Target, a DUF899 domain-containing protein: MTASTGNATQAKQSFMRTPPVVSPRDWEAARQRLLVNEKAHTRARDALAAERRRMPWMAVDTAYTFLGPAGKLSLLDLFDGRRQLIVYRAFFEPGVYGWPEHACRGCSMVADQVAHVAHLNARDTTLVFLSRAPQPDIARLKQSMGWHMPWFTITDSFDADFGVHEWHGTNVFYRDGDRVYRTYFLNNRGDEQMGGTWNYLDITPLGRQETWEDSPEGYPQTPTYKWWNWHDSYVADAAPDRKWVEISDAGEAAFRKESAAKSGKPDAAPPAACVHCRDD

Starting minibinder: MILLVIITFDKEEKKWFLEFPDGKVYSFDYLYQVYAFLKKKGAKKSMPLDIEFSDEAITFYVLIKYD

Computed backbone of the complex, before any changes:
Amino acid sequence: MTASTGNATQAKQSFMRTPPVVSPRDWEAARQRLLVNEKAHTRARDALAAERRRMPWMAVDTAYTFLGPAGKLSLLDLFDGRRQLIVYRAFFEPGVYGWPEHACRGCSMVADQVAHVAHLNARDTTLVFLSRAPQPDIARLKQSMGWHMPWFTITDSFDADFGVHEWHGTNVFYRDGDRVYRTYFLNNRGDEQMGGTWNYLDITPLGRQETWEDSPEGYPQTPTYKWWNWHDSYVADAAPDRKWVEISDAGEAAFRKESAAKSGKPDAAPPAACVHCRDD
Amino acid sequence: MILLVIITFDKEEKKWFLEFPDGKVYSFDYLYQVYAFLKKKGAKKSMPLDIEFSDEAITFYVLIKYD
């Protein structure tokens, strides 16, 4: 049945094929059947975590430099005296949608879902964010969004060397004295397992309300990712930051300078010419 | 002068692509390199208009101003 069954005003939603309403006893029985599967999932999650703890380690060159509010930091400094380091590469720099007032929307959702870091710190773990934006811009962003995690500026090839050519990604490191090892990496939908918002929605009747979900007939679904927004921008009239922004090459200049110093190579040539010849 | 460019991150290639209205396409390892390249070509300001996500790519539609 189409628009002919509903009001033409678009004020009405499609009829949802909701589940039956049952007695408390029948509800409890249904809940217990689902719980069997949920317990199996918990055991599978625990098994995967055990497998991650046995991932081989990759030795890491520690000759990277970052900028913090107080100046230069080494990769060892990012650990802040703890043995475990989680590094999220967030896109916040000139040219990213939302600059300079906002970071990438997805990265912003990840930032919003970071639990109070004191809990991680209590388990010998430091979490940091990295971006290519200058520290004053990062400080302004953190203040405006209410974020408190340490967030430093990449000055060299760190993000390339650790596989964050994609929009974003998470790397995990371990230190043994001055030696650093890469122990784990994930990106894309892998990040969702650490996000409280997605986990809360997944236990609701309507779910994430996205078109990829297997939901009962008539349930609301919008295009995947399209509803994602900055937490201060869900007001219906909020527009994306649609203003002219100066184009900056400060990030490339810093990257090129540090890469040359680290490797002993001269400044890199401009990116290669067109590679459009992937005749799709 | 104002041009609409398309900036795409290809998730399989793990590269950024910059497409001009004349169909020329350039590739880069990092997003900041796209904007550094635009600046070298004389671009002064940008205005992001929209962003599209898919399983294969992330696409920005951006106005570039040369004056």

Every structure and binding outcome here is a computed prediction, and none comes from an experiment.

## Round 1

Q: The starting binder has no dependable modelled position, so its contacts are unknown. What does Lys40Arg/Ser46Ala/Pro48Gln do, in its helix and fourth strand?

A: It is predicted to boost binding greatly and becomes the incumbent. Ala46 pairs backbones with target Val245 and touches Ile247, Gln48 hydrogen-bonds through backbone to target Tyr97, and Arg40 grazes the target. Removing proline may make the strand more regular, though no substitution is tested alone.

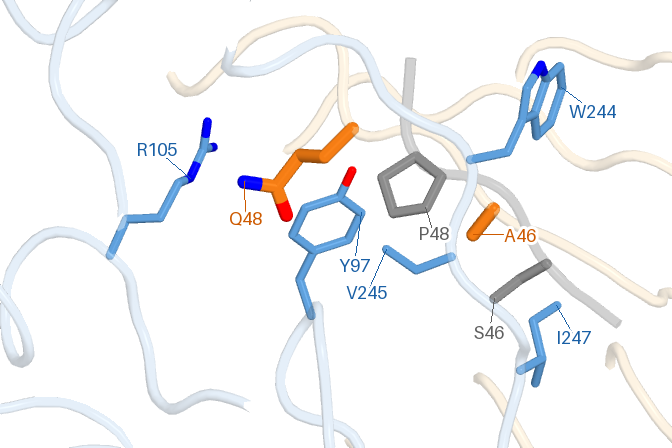
Ser46Ala/Pro48Gln near target Tyr97, Val245 and Ile247, with old side chains gray, new ones orange and target residues blue. In every panel, a dashed line is a polar contact in that particular model; the discussion ignores those that don't recur across predictions.

## Round 2

Q: Binder Phe9, in the first strand, touches target His165, while helical Tyr32 lies against target Glu252, Phe255 and Arg256. How does Phe9Tyr/Tyr32Lys fare?

A: The pair is predicted to diminish binding sharply, leaving no reliable placement. Lysine probably cannot replace the broad surface of Tyr32's ring.

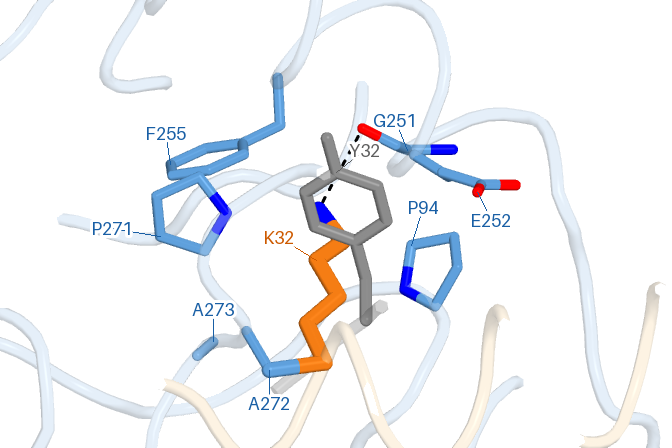
Tyr32Lys with target Gly251, Glu252 and Phe255.

## Round 3

Q: In the binder's third strand, Lys24 has no lasting contact and Val25 grazes target Ala273 and Cys274. Loop residue Ala43 brushes target Ile247. What follows from Lys24Leu/Val25His/Ala43Glu?

A: A steep fall in binding is predicted, and the fit becomes uncertain. Such faint contacts explain little, but Glu43 may be repelled by target Glu246 and Asp249.

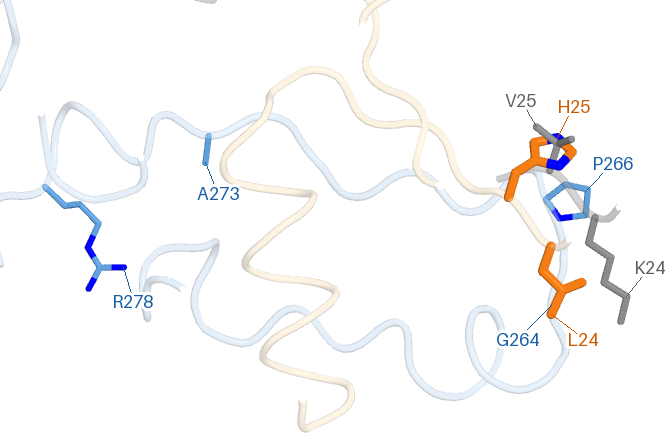
Lys24Leu/Val25His near target Pro266, Ala273 and Arg278.

## Round 4

Q: Binder Phe9 touches target His165. In the fourth strand, Lys44 pairs backbones with target Ile247, and Lys45 lies along target Trp244, Val245 and Glu246. What about Phe9Leu/Lys44Ser/Lys45Ile?

A: These substitutions are predicted to diminish binding heavily, and no trustworthy complex emerges. Losing two positive charges beside target Glu246 is a plausible cause, as is losing the ring.

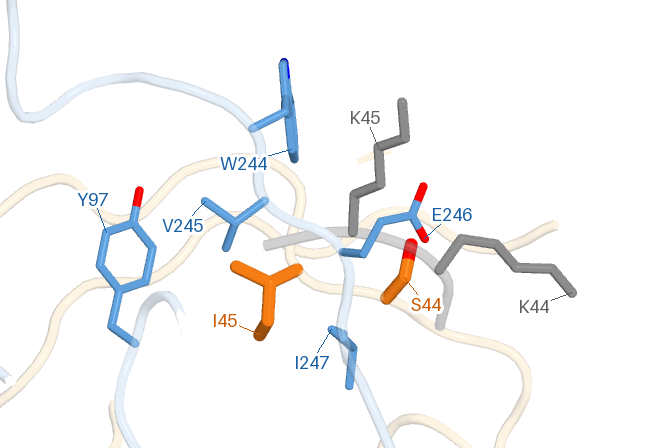
Lys44Ser/Lys45Ile, overlaid on the incumbent's pose, beside target Trp244, Glu246 and Ile247.

## Round 5

Q: The binder's helical Leu31 rests against target Phe91 and Gly95, with a backbone hydrogen bond to Glu166. Phe60, in the fifth strand, has no consistent contact. What does Leu31Asp/Phe60Leu do?

A: It is predicted to diminish binding greatly, with no settled placement. Aspartate likely suits neither the nonpolar patch nor the nearby glutamate.

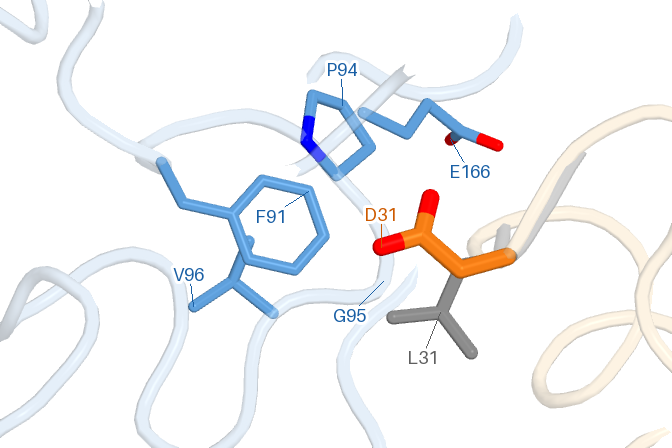
Leu31Asp, overlaid on the incumbent's pose, near target Phe91, Gly95 and Glu166.

## Round 6

Q: Binder Lys44 and Lys45 run along target Trp244 to Ile247, and fifth-strand Lys65 also touches Trp244. How does Lys44Tyr/Lys45Val/Lys65Trp compare?

A: Predicted binding drops far below the incumbent's, without a credible fit. Tyrosine and valine favor strands, so the trouble may instead be lost charge or added bulk.

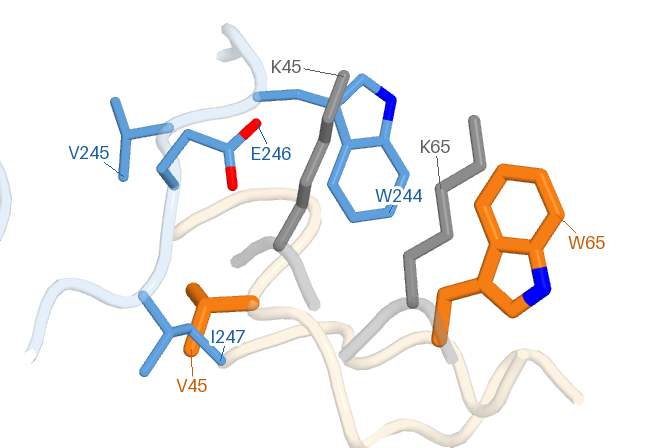
Lys45Val/Lys65Trp, overlaid on the incumbent's pose, with target Trp244 and Glu246.

## Round 7

Q: Binder Trp16, in the second strand, hydrogen-bonds to target Glu166. Ala46 meets target Val245 and Ile247, and fifth-strand Ile58 touches target Trp167. What happens with Trp16Tyr/Ala46Tyr/Ile58Leu?

A: The trio is predicted to diminish binding. Tyr16 touches Glu166 without the hydrogen bond, and Leu58 still meets Trp167. Tyr46 keeps the backbone pairing and bonds to target Gly95, but binder Leu31 loses target Phe91 and Gly95, suggesting that the new ring crowds the interface.

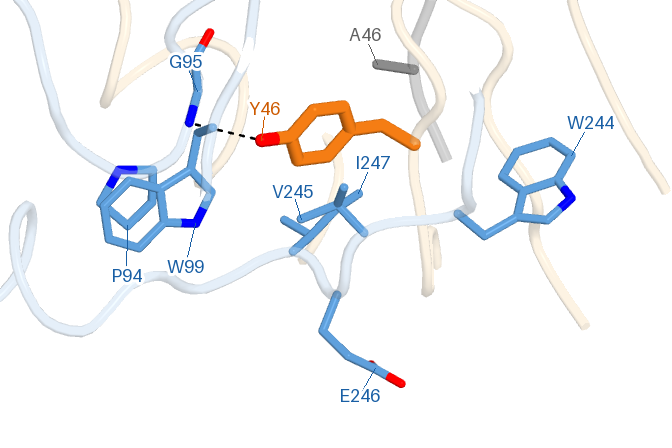
Ala46Tyr among target Gly95, Val245 and Ile247.

## Round 8

Q: In the binder's fourth strand, Met47 lies across target Arg242, Lys243 and Trp244, and Phe53 touches target Tyr225. What comes of Met47Asn/Phe53Leu?

A: Together they are predicted to diminish binding severely, leaving the placement unresolved. Short, polar asparagine probably covers Trp244 poorly, though the lost phenyl ring may matter too.

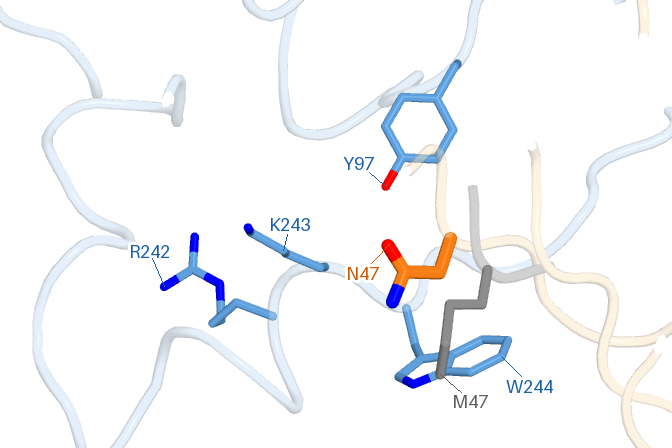
Met47Asn beside target Arg242, Lys243 and Trp244.

## Round 9

Q: Binder Trp16 and loop residue Tyr30 both touch target Glu166, Trp16 with a hydrogen bond. What does Trp16Tyr/Tyr30Arg do?

A: It is predicted to boost binding and becomes the incumbent. Tyr16 hydrogen-bonds to target Glu166 and Trp167. Arg30 forms salt bridges with target Glu166 and Glu258 and bonds to the His165 backbone. These gains presumably outweigh repulsion from target Arg89 and Arg132.

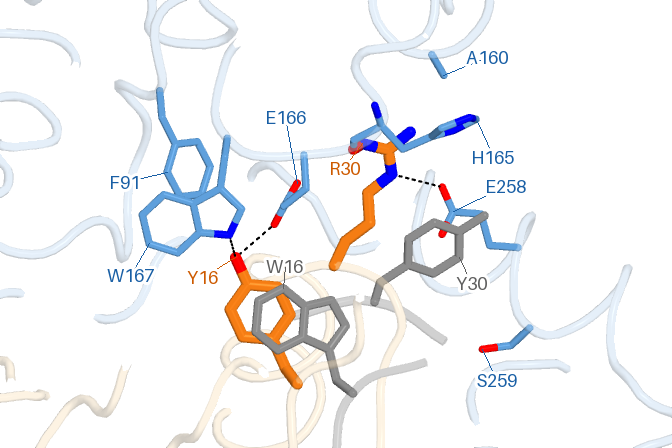
Trp16Tyr/Tyr30Arg with target His165, Glu166, Trp167 and Glu258.

## Round 10

Q: Binder Met47 and Lys65 touch target Trp244. Gln48 now hydrogen-bonds to the backbone of target Gly95, Val96 and Gly98 and rests on Tyr97. How does Met47Gln/Gln48Trp/Lys65Tyr fare?

A: A large loss of binding is predicted, with no convincing complex. Tryptophan probably cannot reproduce glutamine's hydrogen bonds, and the contacts with Trp244 may also suffer.

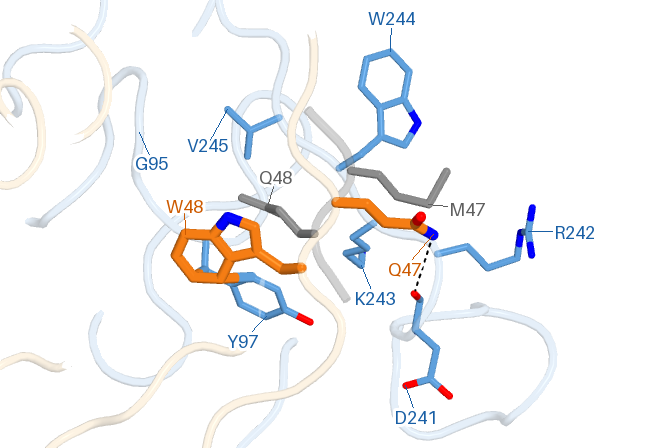
Met47Gln/Gln48Trp near target Gly95, Tyr97 and Trp244.

## Round 11

Q: Binder Glu19, Lys24 and Val25, in the second and third strands, now have no persistent target contacts. What about Glu19Lys/Lys24Leu/Val25His?

A: Predicted binding is essentially unchanged, and the incumbent stays. Of the three, only His25 reaches the target, at Pro271. This tolerance points to Ala43Glu as the problem in round 3, although the incumbent has since changed.

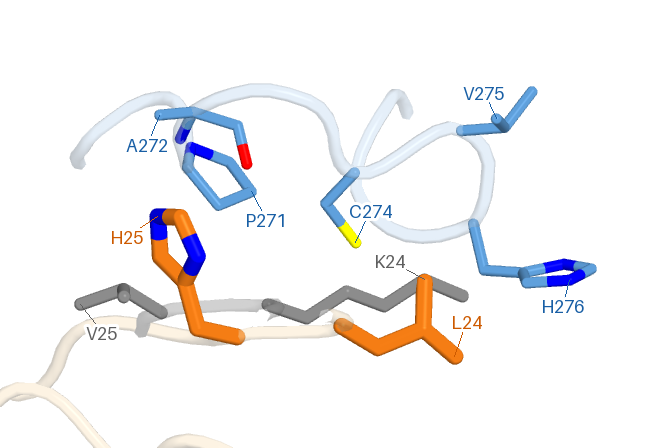
Lys24Leu/Val25His near target Pro271, Cys274 and His276.

## Round 12

Q: The binder's helical Lys39 forms a salt bridge with target Asp249 and bonds to the Ile247 backbone. Lys45 spans target Trp244 to Glu246. What follows from Lys39Glu/Lys45Asn?

A: The change is predicted to diminish binding substantially. Glu39 merely touches Ile247, and Asn45 reaches only Trp244. This acidic stretch of the target appears to favor long, positive side chains.

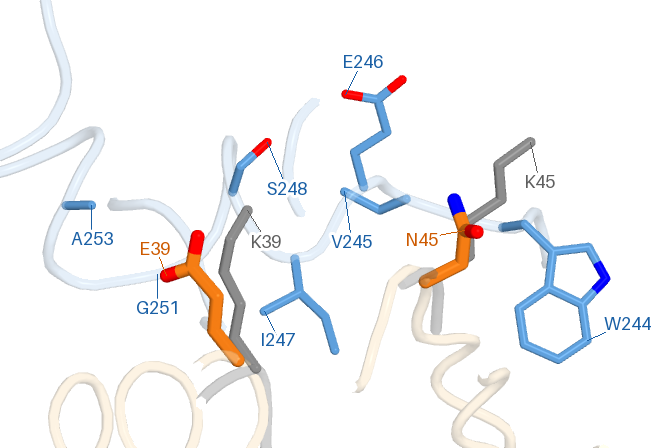
Lys39Glu/Lys45Asn along target Trp244, Glu246 and Ile247.

## Round 13

Q: Binder Phe9 now touches target Trp167, while third-strand Val25 and Phe28 have no stable contacts. What does Phe9Tyr/Val25His/Phe28Leu do?

A: This set is predicted to boost binding and becomes the incumbent. Tyr9 meets both Glu166 and Trp167 of the target, His25 skims target Cys274 and Cys277, and Leu28 stays clear. Binder Tyr32 gains a backbone hydrogen bond to target Glu93. Credit cannot be divided, but Tyr9's presence here makes Tyr32Lys the likelier problem in round 2.

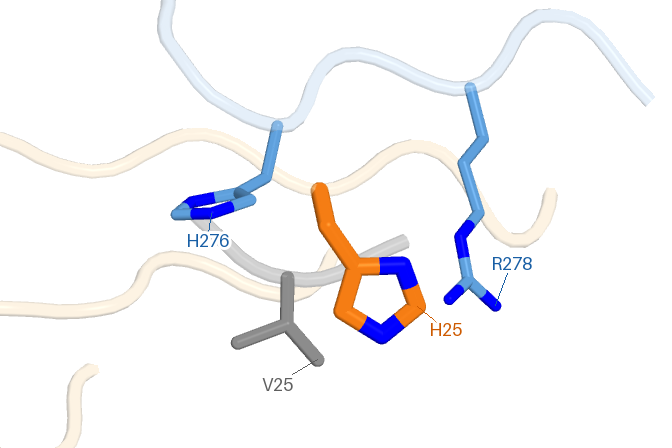
Val25His near target His276 and Arg278.

## Round 14

Q: In the binder's fourth strand, Lys44 pairs backbones with target Ile247. Leu49 touches target Arg242 and hydrogen-bonds to it through backbone. How does Lys44Glu/Leu49Gln compare?

A: It is predicted to diminish binding greatly. Both hydrogen bonds survive, but Glu44 sits near target Glu246 and Gln49 no longer nestles against Arg242. Charge repulsion and lost nonpolar contact probably contribute.

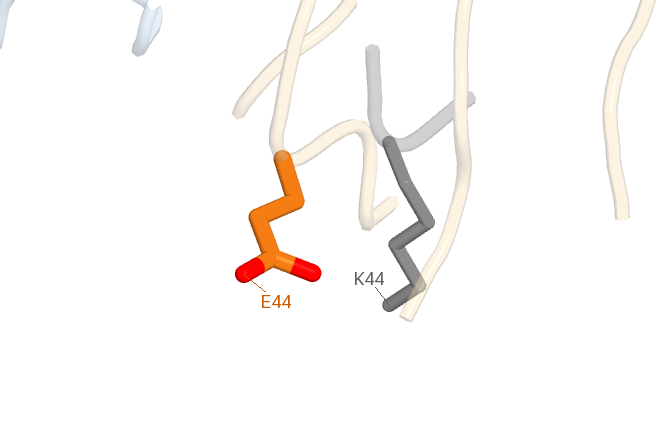
Lys44Glu, with no target residue near enough to be drawn.

## What the target wants

The best design is the round 13 incumbent, carrying the substitutions of rounds 1, 9 and 13: MILLVIITYDKEEKKYFLEFPDGKHYSLDRLYQVYAFLKRKGAKKAMQLDIEFSDEAITFYVLIKYD

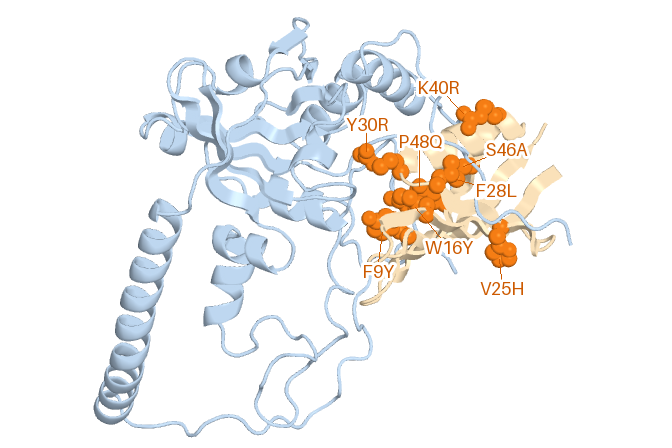
The final complex, with target pale blue, binder pale orange and side chains that differ from the start as orange spheres.

The predictions favor a binder strand paired with target Val245 and Ile247. Along it, they favor small Ala46, nonpolar Met47 and Leu49 against target Arg242 to Trp244, and Gln48 bonding to the target's Gly95 to Gly98 loop. Binder Lys65 also lies against Trp244.

The target's acidic residues appear to want positive partners. In the final model, binder Arg30 pairs with target Asp159 and Glu166, Lys39 with Asp249, Arg40 with Glu252, and Lys45 with Glu246. Binder Leu31 supplies nonpolar contact with target Phe91, Tyr32 covers target Phe255, and Tyr9 and Tyr16 meet target Glu166.

The predictions disfavor acids at binder positions 31, 39, 43 and 44, removal of Lys44 or Lys45, bulky rings at 46, 48 and 65, and polar replacements at 47 and 49, whereas 19, 24 and 25 look tolerant. Every substitution was tried in company, so each of these preferences remains an inference.